# Side-chain changes in a minibinder against TsaE

The starting design was a 69-residue minibinder that lay with its fourth strand along a strand of bacterial TsaE, a tRNA threonylcarbamoyladenosine biosynthesis protein. All structures and outcomes here were computed rather than measured, so every statement about binding is a prediction.

Target sequence: MRNEKPLRTWERRTESPEQTQSLAERLGRLLQPGDVIALVGELGSGKTLFSQGLARGLEVPESFYITSPTFAIINEYPGRIPFYHLDLYRVDSAAEFSELGLEEILYGQGAVAIEWAERLGENLPGERLEVHLAFSDETSRSLIFHAFGANAKQRLTTLVVSYESADEKS

Starting design: MREGFEVRAEKVSGNTSRALLLVERGDDIYARLVTYMLDPDDGRIYKQIRYYILTEEEARELYEEFLRE

In silico complex, binder last:
């Protein structure tokens, strides 16, 4: 990832896949046109699970999740706003980014979730929310949110307030 | 991009319509799969688009799966 300082950072531990997905769903309900979420973590750390949560919060129909049997690079889904799920694991070069039209997606009017976002290098949007997922225990994950730019900071601030208020009630 | 083969296929099954495009560009096959789904409960038509970068063998497998479905 680029050497930038985030405007806000938030750390959260989840104790189960369900908690991770629920947190992502909460964020998904807050996403606005143009929001970019960069997912960073090892294979199996929960990036795809988090993306599925985002899709739920964006009201993507459930049936679209079940039908992905192959290595898609870009999945465009219908939702409350258009949702683009990018998995850049197989993408090797800037020329491939141009052929796929990634700039129009990254700077467009949908919500974008990017797995393996480090593949973008200098092409990674400056306005973004990074979510770093790491194993904490067998079933637990450490999630670190870094907000870059004013819009990402606002989304993260709203998420934090909403999430912590819910914890107080329980 | 140089010239190369291009394959287009369309299929309708139940409430779903799918269109597959395969285009050879250099050593890779670019694929686009468009799915339209009519939701019978709300009457809306939903659109999903998937893009792939595939080897020739993977593209053949995707095309064969597309024809079977």
């Amino acid at each position: 990832m680029r050497n930038e300082k985030p405007l806000r950072t938030w750390e959260r531990r989840t104790e189960s896949p369900e908690q991770t997905q629920s947190l992502a769903e909460r964020l998904g309900r807050l996403l606005q046109p143009g929001d970019v979420i960069a997912l960073v973590g090892e294979l199996g750390s929960g990036k795809t699970l988090f993306s599925q949560g985002l899709a739920r919060g964006l009201e993507v129909p459930e049936s679209f999740y079940i039908t992905s049997p192959t290595f898609a690079i870009i999945n465009e889904y219908p939702g409350r706003i258009p949702f683009y799920h990018l998995d850049l694991y197989r993408v090797d070069s800037a020329a491939e980014f141009s052929e796929l039209g990634l700039e129009e997606i990254l700077y467009g009017q949908g919500a974008v979730a990017i797995e393996w976002a480090e593949r973008l290098g200098e092409n990674l949007p400056g306005e973004r929310l990074e979510v770093h997922l790491a194993f904490s225990d067998e079933t637990s994950r450490s999630l670190i949110f870094h907000a870059f730019g004013a819009n990402a900071k606002q989304r993260l601030t709203t998420l934090v307030v909403s999430y912590e208020s819910a914890d107080e009630k329980s | 991009m140089r010239e190369g083969f291009e394959v287009r296929a369309e299929k309708v099954s139940g409430n779903t319509s799918r269109a597959l495009l395969l285009v050879e560009r250099g050593d890779d096959i670019y694929a686009r799969l468009v799915t339209y789904m009519l939701d019978p409960d709300d009457g809306r038509i939903y659109k999903q688009i998937r893009y792939y970068i595939l080897t020739e063998e993977e593209a053949r497998e995707l095309y064969e799966e597309f024809l079977r479905e």

Binder Ile49 and Tyr51 paired the strands through backbone hydrogen bonds to target Ile73, Ile74 and Glu76. At one end, binder Met37, Tyr46 and Gln48 gathered around target Phe64. Further along, binder Tyr52 lay against target Phe71 and Ala72, while binder Tyr30 and Ile53 covered the target helix around Leu100. Salt bridges joined binder Arg25 to target Glu99 and binder Glu58 to target Arg90. Each variant changed the binder only and was built on the best design so far.

## 1. Positions 46, 51 and 58

With Tyr46→Leu, Tyr51→Phe and Glu58→Pro, the first variant ranked lower than the starting design. It could not be placed reliably on the target, leaving only the earlier contacts as a guide. Leucine offers less surface than the ring that had covered target Pro61, Phe64 and Pro78, and proline cannot form a salt bridge with target Arg90. Either loss may have contributed.

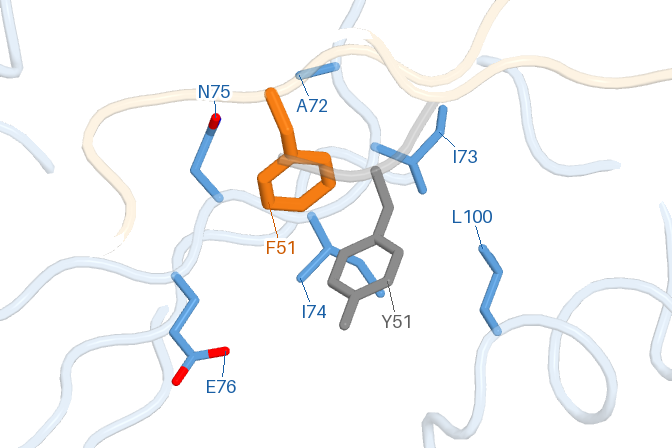
Tyr51→Phe, overlaid on the earlier design's pose near target Ile73, Ile74 and Glu76, with the old side chain gray, the new one orange and target residues blue. In every panel, a dashed line is a polar contact in that particular model; a bond that most other predictions lack is treated as absent in the text.

## 2. Positions 30 and 50

Tyr30→Trp and Arg50→Gln raised predicted affinity, and both were carried forward. Tryptophan met the same target residues as tyrosine, Glu99 and Leu100, and its larger ring may have covered them more fully. Glutamine kept the hydrogen bond to target Asn75 but gave up arginine's contacts with target Thr67 and Ala72. The share due to each change could not be separated.

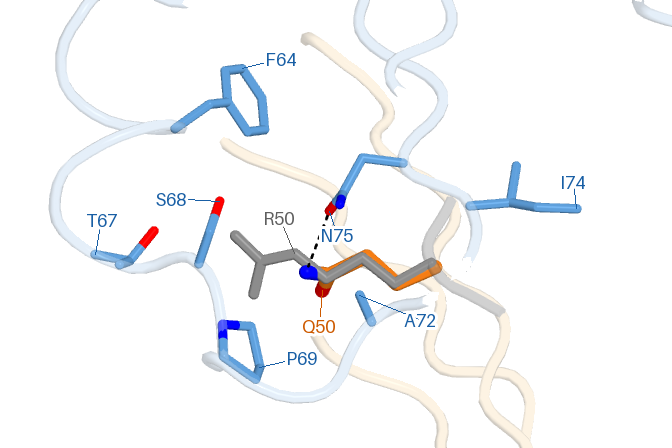
Arg50→Gln beside target Thr67, Ala72 and Asn75.

## 3. Positions 52 and 62

Tyr52→Phe with Leu62→Ile left the ranking essentially unchanged, and the variant was set aside. Phenylalanine preserved the packing against target Pro69, Phe71 and Ala72, suggesting that the hydroxyl added little. In the binder's helix, position 62 exchanged a marginal contact with target Pro69 for packing against target Phe71.

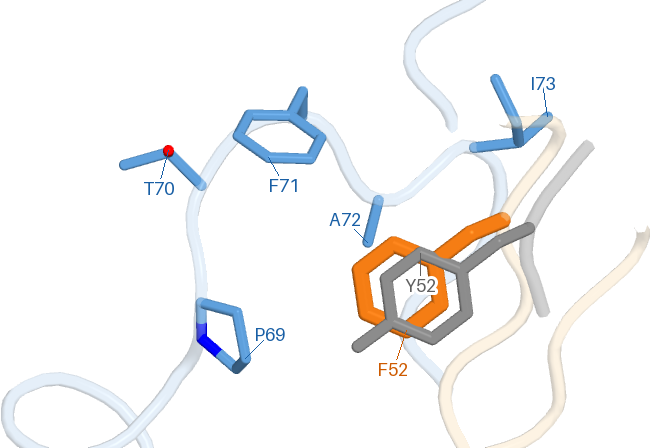
Tyr52→Phe with target Pro69, Phe71 and Ala72.

## 4. Positions 37, 50 and 54

The variant carrying Met37→Lys, Gln50→His and Leu54→Asp was far inferior by the score to the best design so far. No dependable model of the complex emerged. Binder Met37 and Leu54 had rested on target Phe64 and Phe71, respectively, so charges now stood where nonpolar side chains had met aromatic rings, a plausible penalty. Histidine may also have disturbed the hydrogen bond to target Asn75.

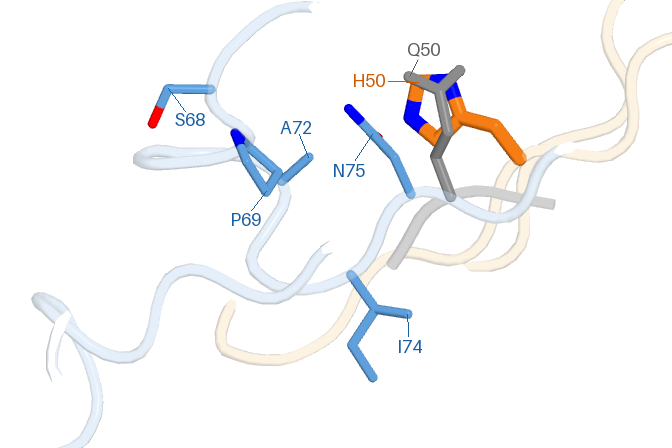
Gln50→His near target Ser68, Ala72 and Asn75.

## 5. Positions 33 and 58

After Leu33→Ile and Glu58→Gln, predicted affinity fell. Binder position 33 had no stable contact with the target in either form. Glu58, however, had formed a salt bridge with target Arg90, whereas neutral glutamine only grazed target Arg90 and Phe71. The lost charge pair was the likelier cause, although an effect of Ile33 on the binder's fold was not excluded.

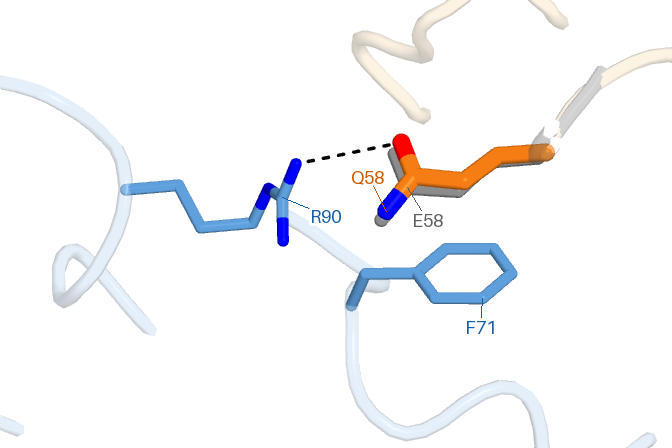
Glu58→Gln beside target Phe71 and Arg90.

## 6. Positions 46, 47, 49 and 54

Combining Tyr46→Ile, Lys47→Ile, Ile49→Asn and Leu54→Val gave a variant that ranked far worse. All four changes lay in the binder's pairing strand, and its position on the target became uncertain. Asparagine favors strands less than isoleucine does, which may have undermined the backbone bonding to target Glu76. The ring over target Phe64 was also gone, and the side chain that had reached target Phe71 was shorter.

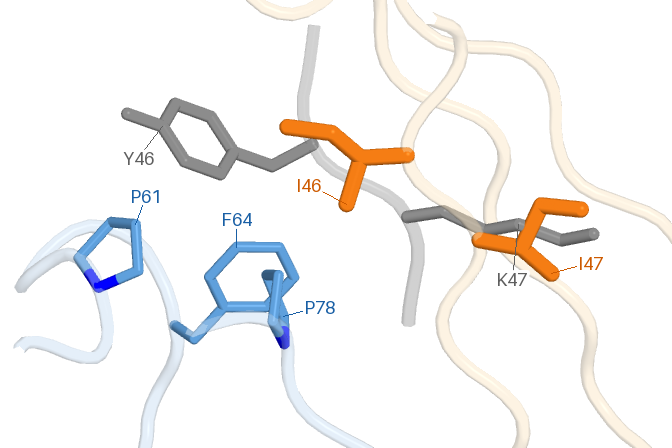
Tyr46→Ile and Lys47→Ile with target Pro61, Phe64 and Pro78.

## 7. Positions 46 and 62

Tyr46→Val and Leu62→Glu were together expected to hurt binding. The new contacts could not be established, but binder Leu62 had only brushed target Pro69, whereas Tyr46 had spanned target Pro61, Phe64 and Pro78. Valine was probably too small for that patch, though the new charge on the binder's helix may have added to the loss.

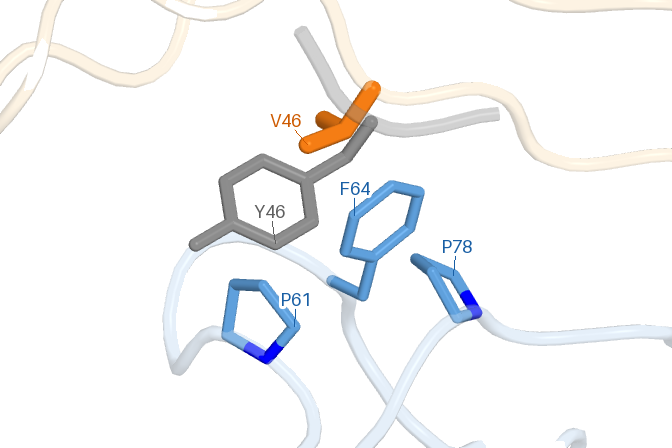
Tyr46→Val beside target Pro61, Phe64 and Pro78.

## 8. Positions 25 and 58

With Arg25→Leu and Glu58→Val, predicted affinity fell sharply, and the binder found no convincing placement. Valine removed the charge that had paired with target Arg90, echoing variant 5. Binder Arg25 had made only slight contact with target Glu99 in the best design so far, but its positive charge may still have complemented that acidic helix.

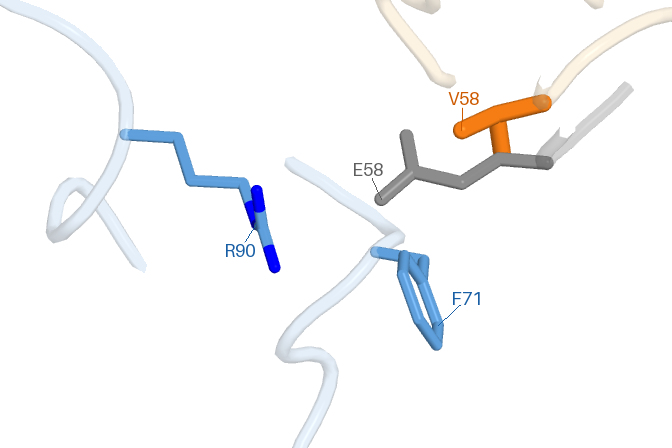
Glu58→Val with target Phe71 and Arg90.

## 9. Positions 18, 50, 52 and 54

The next variant, bearing Arg18→Ile, Gln50→His, Tyr52→Leu and Leu54→Tyr, ranked far lower. Its modelled interface was too uncertain to read. Binder Tyr52 and Leu54 had both lain against target Phe71, and swapping their shapes may have spoiled the fit to that loop. Histidine again replaced the glutamine bonded to target Asn75, while binder Arg18 had no lasting contact to lose.

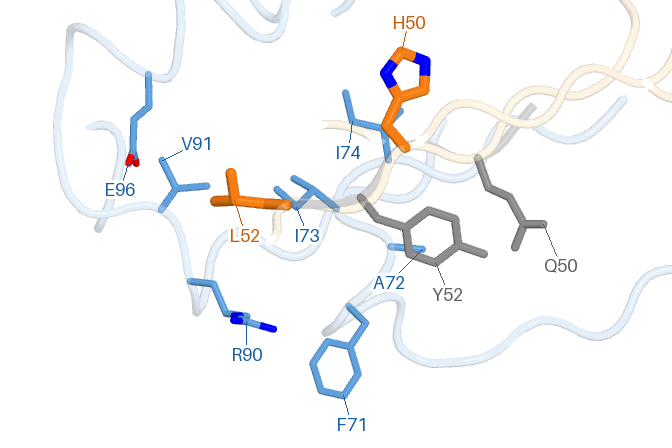
Tyr52→Leu and Gln50→His with target Phe71, Ala72, Ile73 and Ile74.

## 10. Positions 4, 28 and 48

Gly4→Pro, Asp28→Lys and Gln48→His produced a variant superior by the score, which became the best design so far. Binder Asp28 had sat near the like charge of target Glu96. Lysine formed no stable contact, so any benefit there probably came from relieving repulsion. Histidine retained the packing on target Phe64 and Tyr77 and the hydrogen bond to target Asn75, though not that to Ser68. Proline, without a steady target contact, may have stiffened a binder loop. None of these effects was isolated.

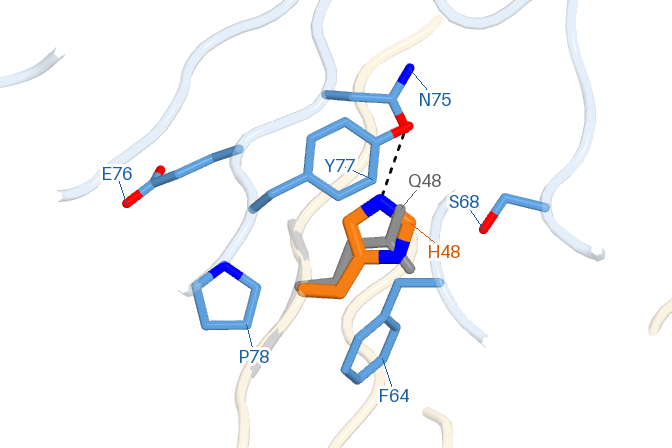
Gln48→His among target Phe64, Ser68, Asn75 and Tyr77.

## 11. Positions 25, 46, 51 and 54

Arg25→Asn, Tyr46→Phe, Tyr51→Phe and Leu54→Ser were jointly expected to hurt binding severely. No trustworthy arrangement of the complex was obtained. Asparagine could not sustain the salt bridge that binder Arg25 had made with target Glu99, and serine removed nonpolar bulk near target Phe71. The two phenylalanines kept their rings, but a cost from the missing hydroxyls remained possible.

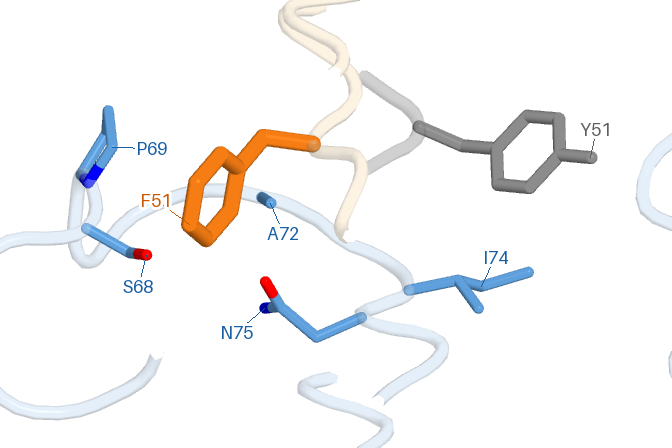
Tyr51→Phe, superposed on the earlier design's pose, with target Ala72, Ile74 and Asn75.

## 12. Positions 37, 46, 51 and 54

A variant with Met37→Leu, Tyr46→Glu, Tyr51→Ile and Leu54→Pro ranked much worse and could not be positioned with confidence. Glutamate brought a charge to the nonpolar patch around target Phe64, which binder Met37 had also touched. Proline lacks a backbone amide hydrogen and may have distorted the strand in which binder Tyr51 had bonded to target Ile73 and Ile74.

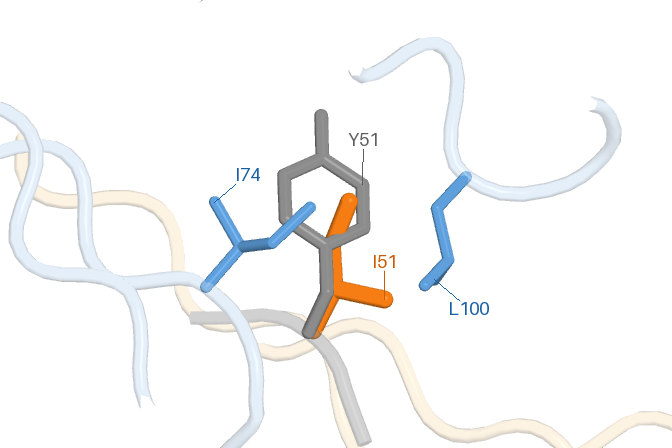
Tyr51→Ile near target Ile74 and Leu100.

## 13. Positions 1, 24 and 65

Met1→Phe, Glu24→Gln and Glu65→Arg left predicted affinity about level and were not retained. None of the original residues had engaged the target consistently, and of the new ones only Arg65 lightly touched it, at target Pro69. Elsewhere, binder Ile53 gained a backbone hydrogen bond to target Arg90 and lost its packing on target Leu100, shifts that may have cancelled.

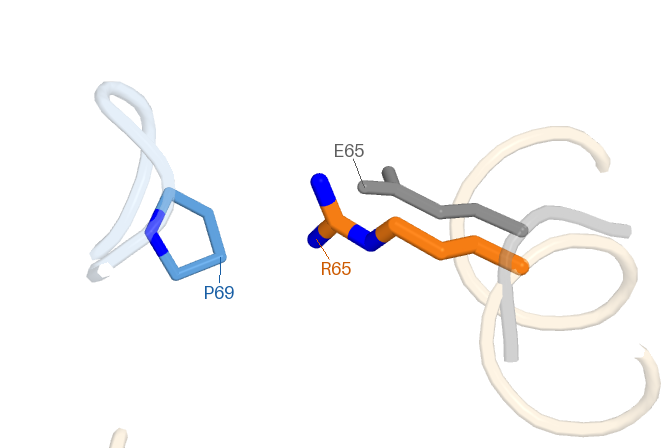
Glu65→Arg beside target Pro69.

## 14. Positions 25 and 53

Arg25→Phe with Ile53→Ala was inferior by the score. Phenylalanine still lay against target Glu99, but without the salt bridge. Alanine kept contact with target Ile73 and gained a backbone hydrogen bond to target Arg90, yet no longer reached target Glu96 or Leu100. Binder Trp30 also traded target Glu99 for Ile73. Together, these shifts suggested a looser modelled hold on the target helix.

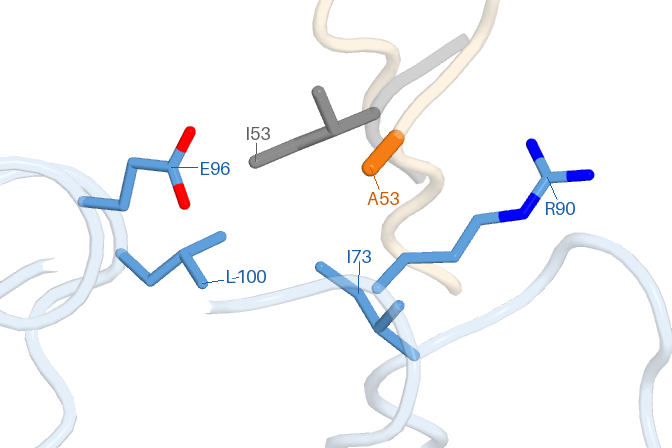
Ile53→Ala with target Ile73, Arg90, Glu96 and Leu100.

## 15. Positions 3, 22, 52 and 66

With Glu3→Pro, Leu22→Gln, Tyr52→Phe and Phe66→Val, the variant ranked higher, and all four changes were carried forward. Phe52 packed against target Phe71 and Ala72 as tyrosine had, and the other three positions had no persistent target contact before or after. Elsewhere, binder Tyr51 gained a hydrogen bond to target Glu76, and binder Glu65 settled against target Pro69. Since Tyr52→Phe had been part of the neutral variant 3, an indirect adjustment of the binder's fit was plausible, but no single change could be credited.

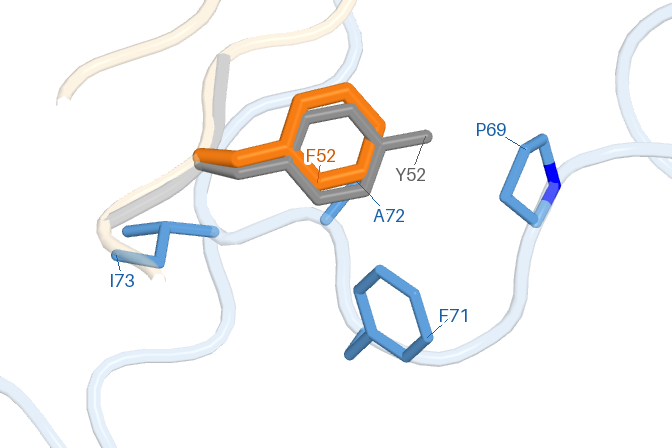
Tyr52→Phe near target Pro69, Phe71, Ala72 and Ile73.

## 16. Positions 1 and 47

Met1→Phe and Lys47→Met lowered predicted affinity greatly. Position 1 still made no stable contact, and Met47, like the lysine, only skimmed target Glu76, Tyr77 and Pro78, now brushing Phe64 too. The newly gained contacts of binder Tyr51 and Glu65 disappeared. Met1→Phe had been tolerated in variant 13, which pointed tentatively to the loss of positive charge near target Glu76, but the contacts did not fully explain so large a fall.

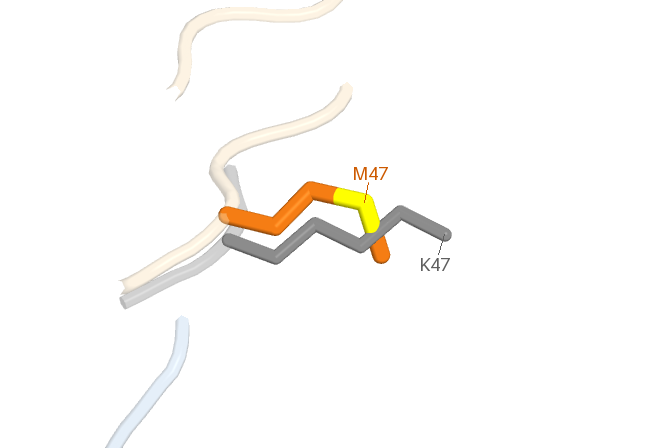
Lys47→Met, with no target residue close enough to be drawn.

## 17. Positions 24 and 38

Glu24→Gln and Leu38→Tyr made no appreciable difference to the ranking, and the best design so far stood. Neither binder position engaged the target steadily before or after. Binder Glu65 lost its packing against target Pro69, suggesting that this contact mattered little.

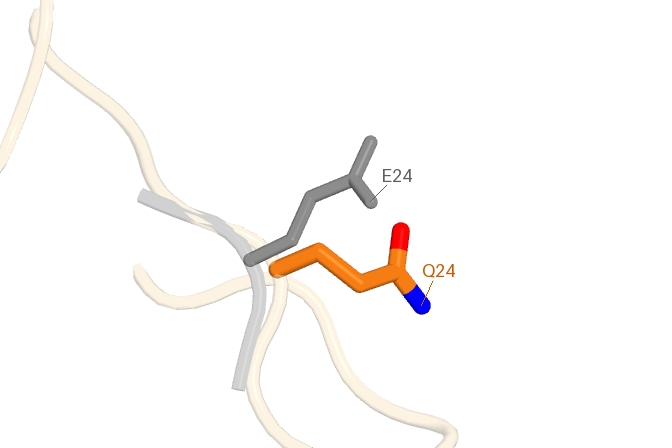
Glu24→Gln, with no target residue within drawing range.

## 18. Positions 21 and 44

The variant with Leu21→Trp and Arg44→Lys ranked worse. Neither position held a stable target contact, so the effect was presumably indirect, perhaps from the binder accommodating a bulky tryptophan. Binder Met37 lost its packing on target Pro61, binder Tyr51 its hydrogen bond to target Glu76, and binder Ile53 its packing on target Leu100. A new salt bridge between binder Lys28 and target Asp92 evidently did not compensate.

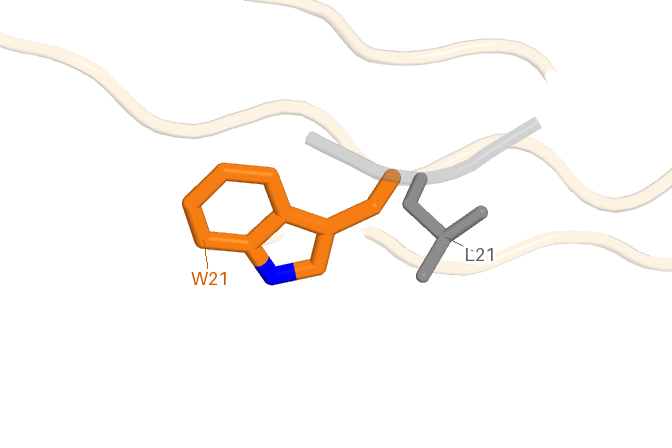
Leu21→Trp, with no target residue near enough to appear.

## The best design and what TsaE favors

Variant 15 was the best design overall and ranked far higher than the start. It combined Tyr30→Trp and Arg50→Gln from variant 2, Gly4→Pro, Asp28→Lys and Gln48→His from variant 10, and its own Glu3→Pro, Leu22→Gln, Tyr52→Phe and Phe66→Val. Its interface was predicted with confidence and preserved the original strand pairing.

Final design: MRPPFEVRAEKVSGNTSRALLQVERGDKIWARLVTYMLDPDDGRIYKHIQYFILTEEEARELYEEVLRE

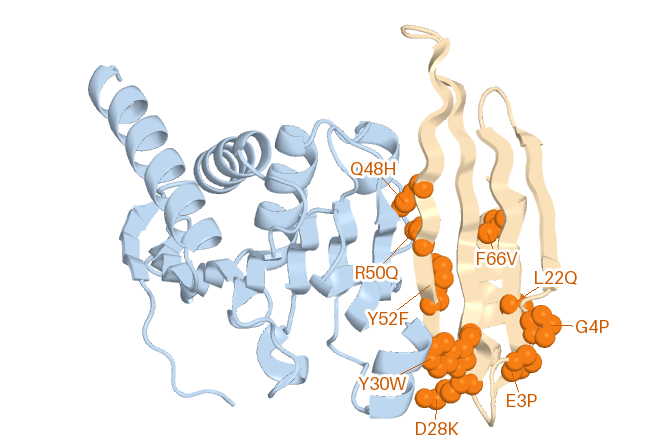
The whole final complex, with the target pale blue, the binder pale orange and the side chains that differ from the start as orange spheres.

The predictions favored a binder with an intact pairing strand, in which Ile49 and Tyr51 bonded to the backbone of target Ile73, Ile74 and Glu76, while polar His48 and Gln50 hydrogen-bonded to target Asn75. Around it they favored large nonpolar or aromatic side chains: binder Met37 and Tyr46 over the patch at target Phe64, a ring at binder position 52 against target Phe71 and Ala72, and binder Trp30 and Ile53 over target Leu100. The preferred charges were complementary, with binder Arg25 facing target Glu99, binder Glu58 facing target Arg90, no acid at binder position 28 and, less certainly, lysine at binder position 47.

Because changes were always made in groups, the cautions for single positions remain inferences. The predictions disfavored variants that shrank binder Tyr46 or Ile53, removed either salt bridge, put charge against the target's aromatic patches, replaced binder Leu54, or brought poor strand formers into the pairing strand.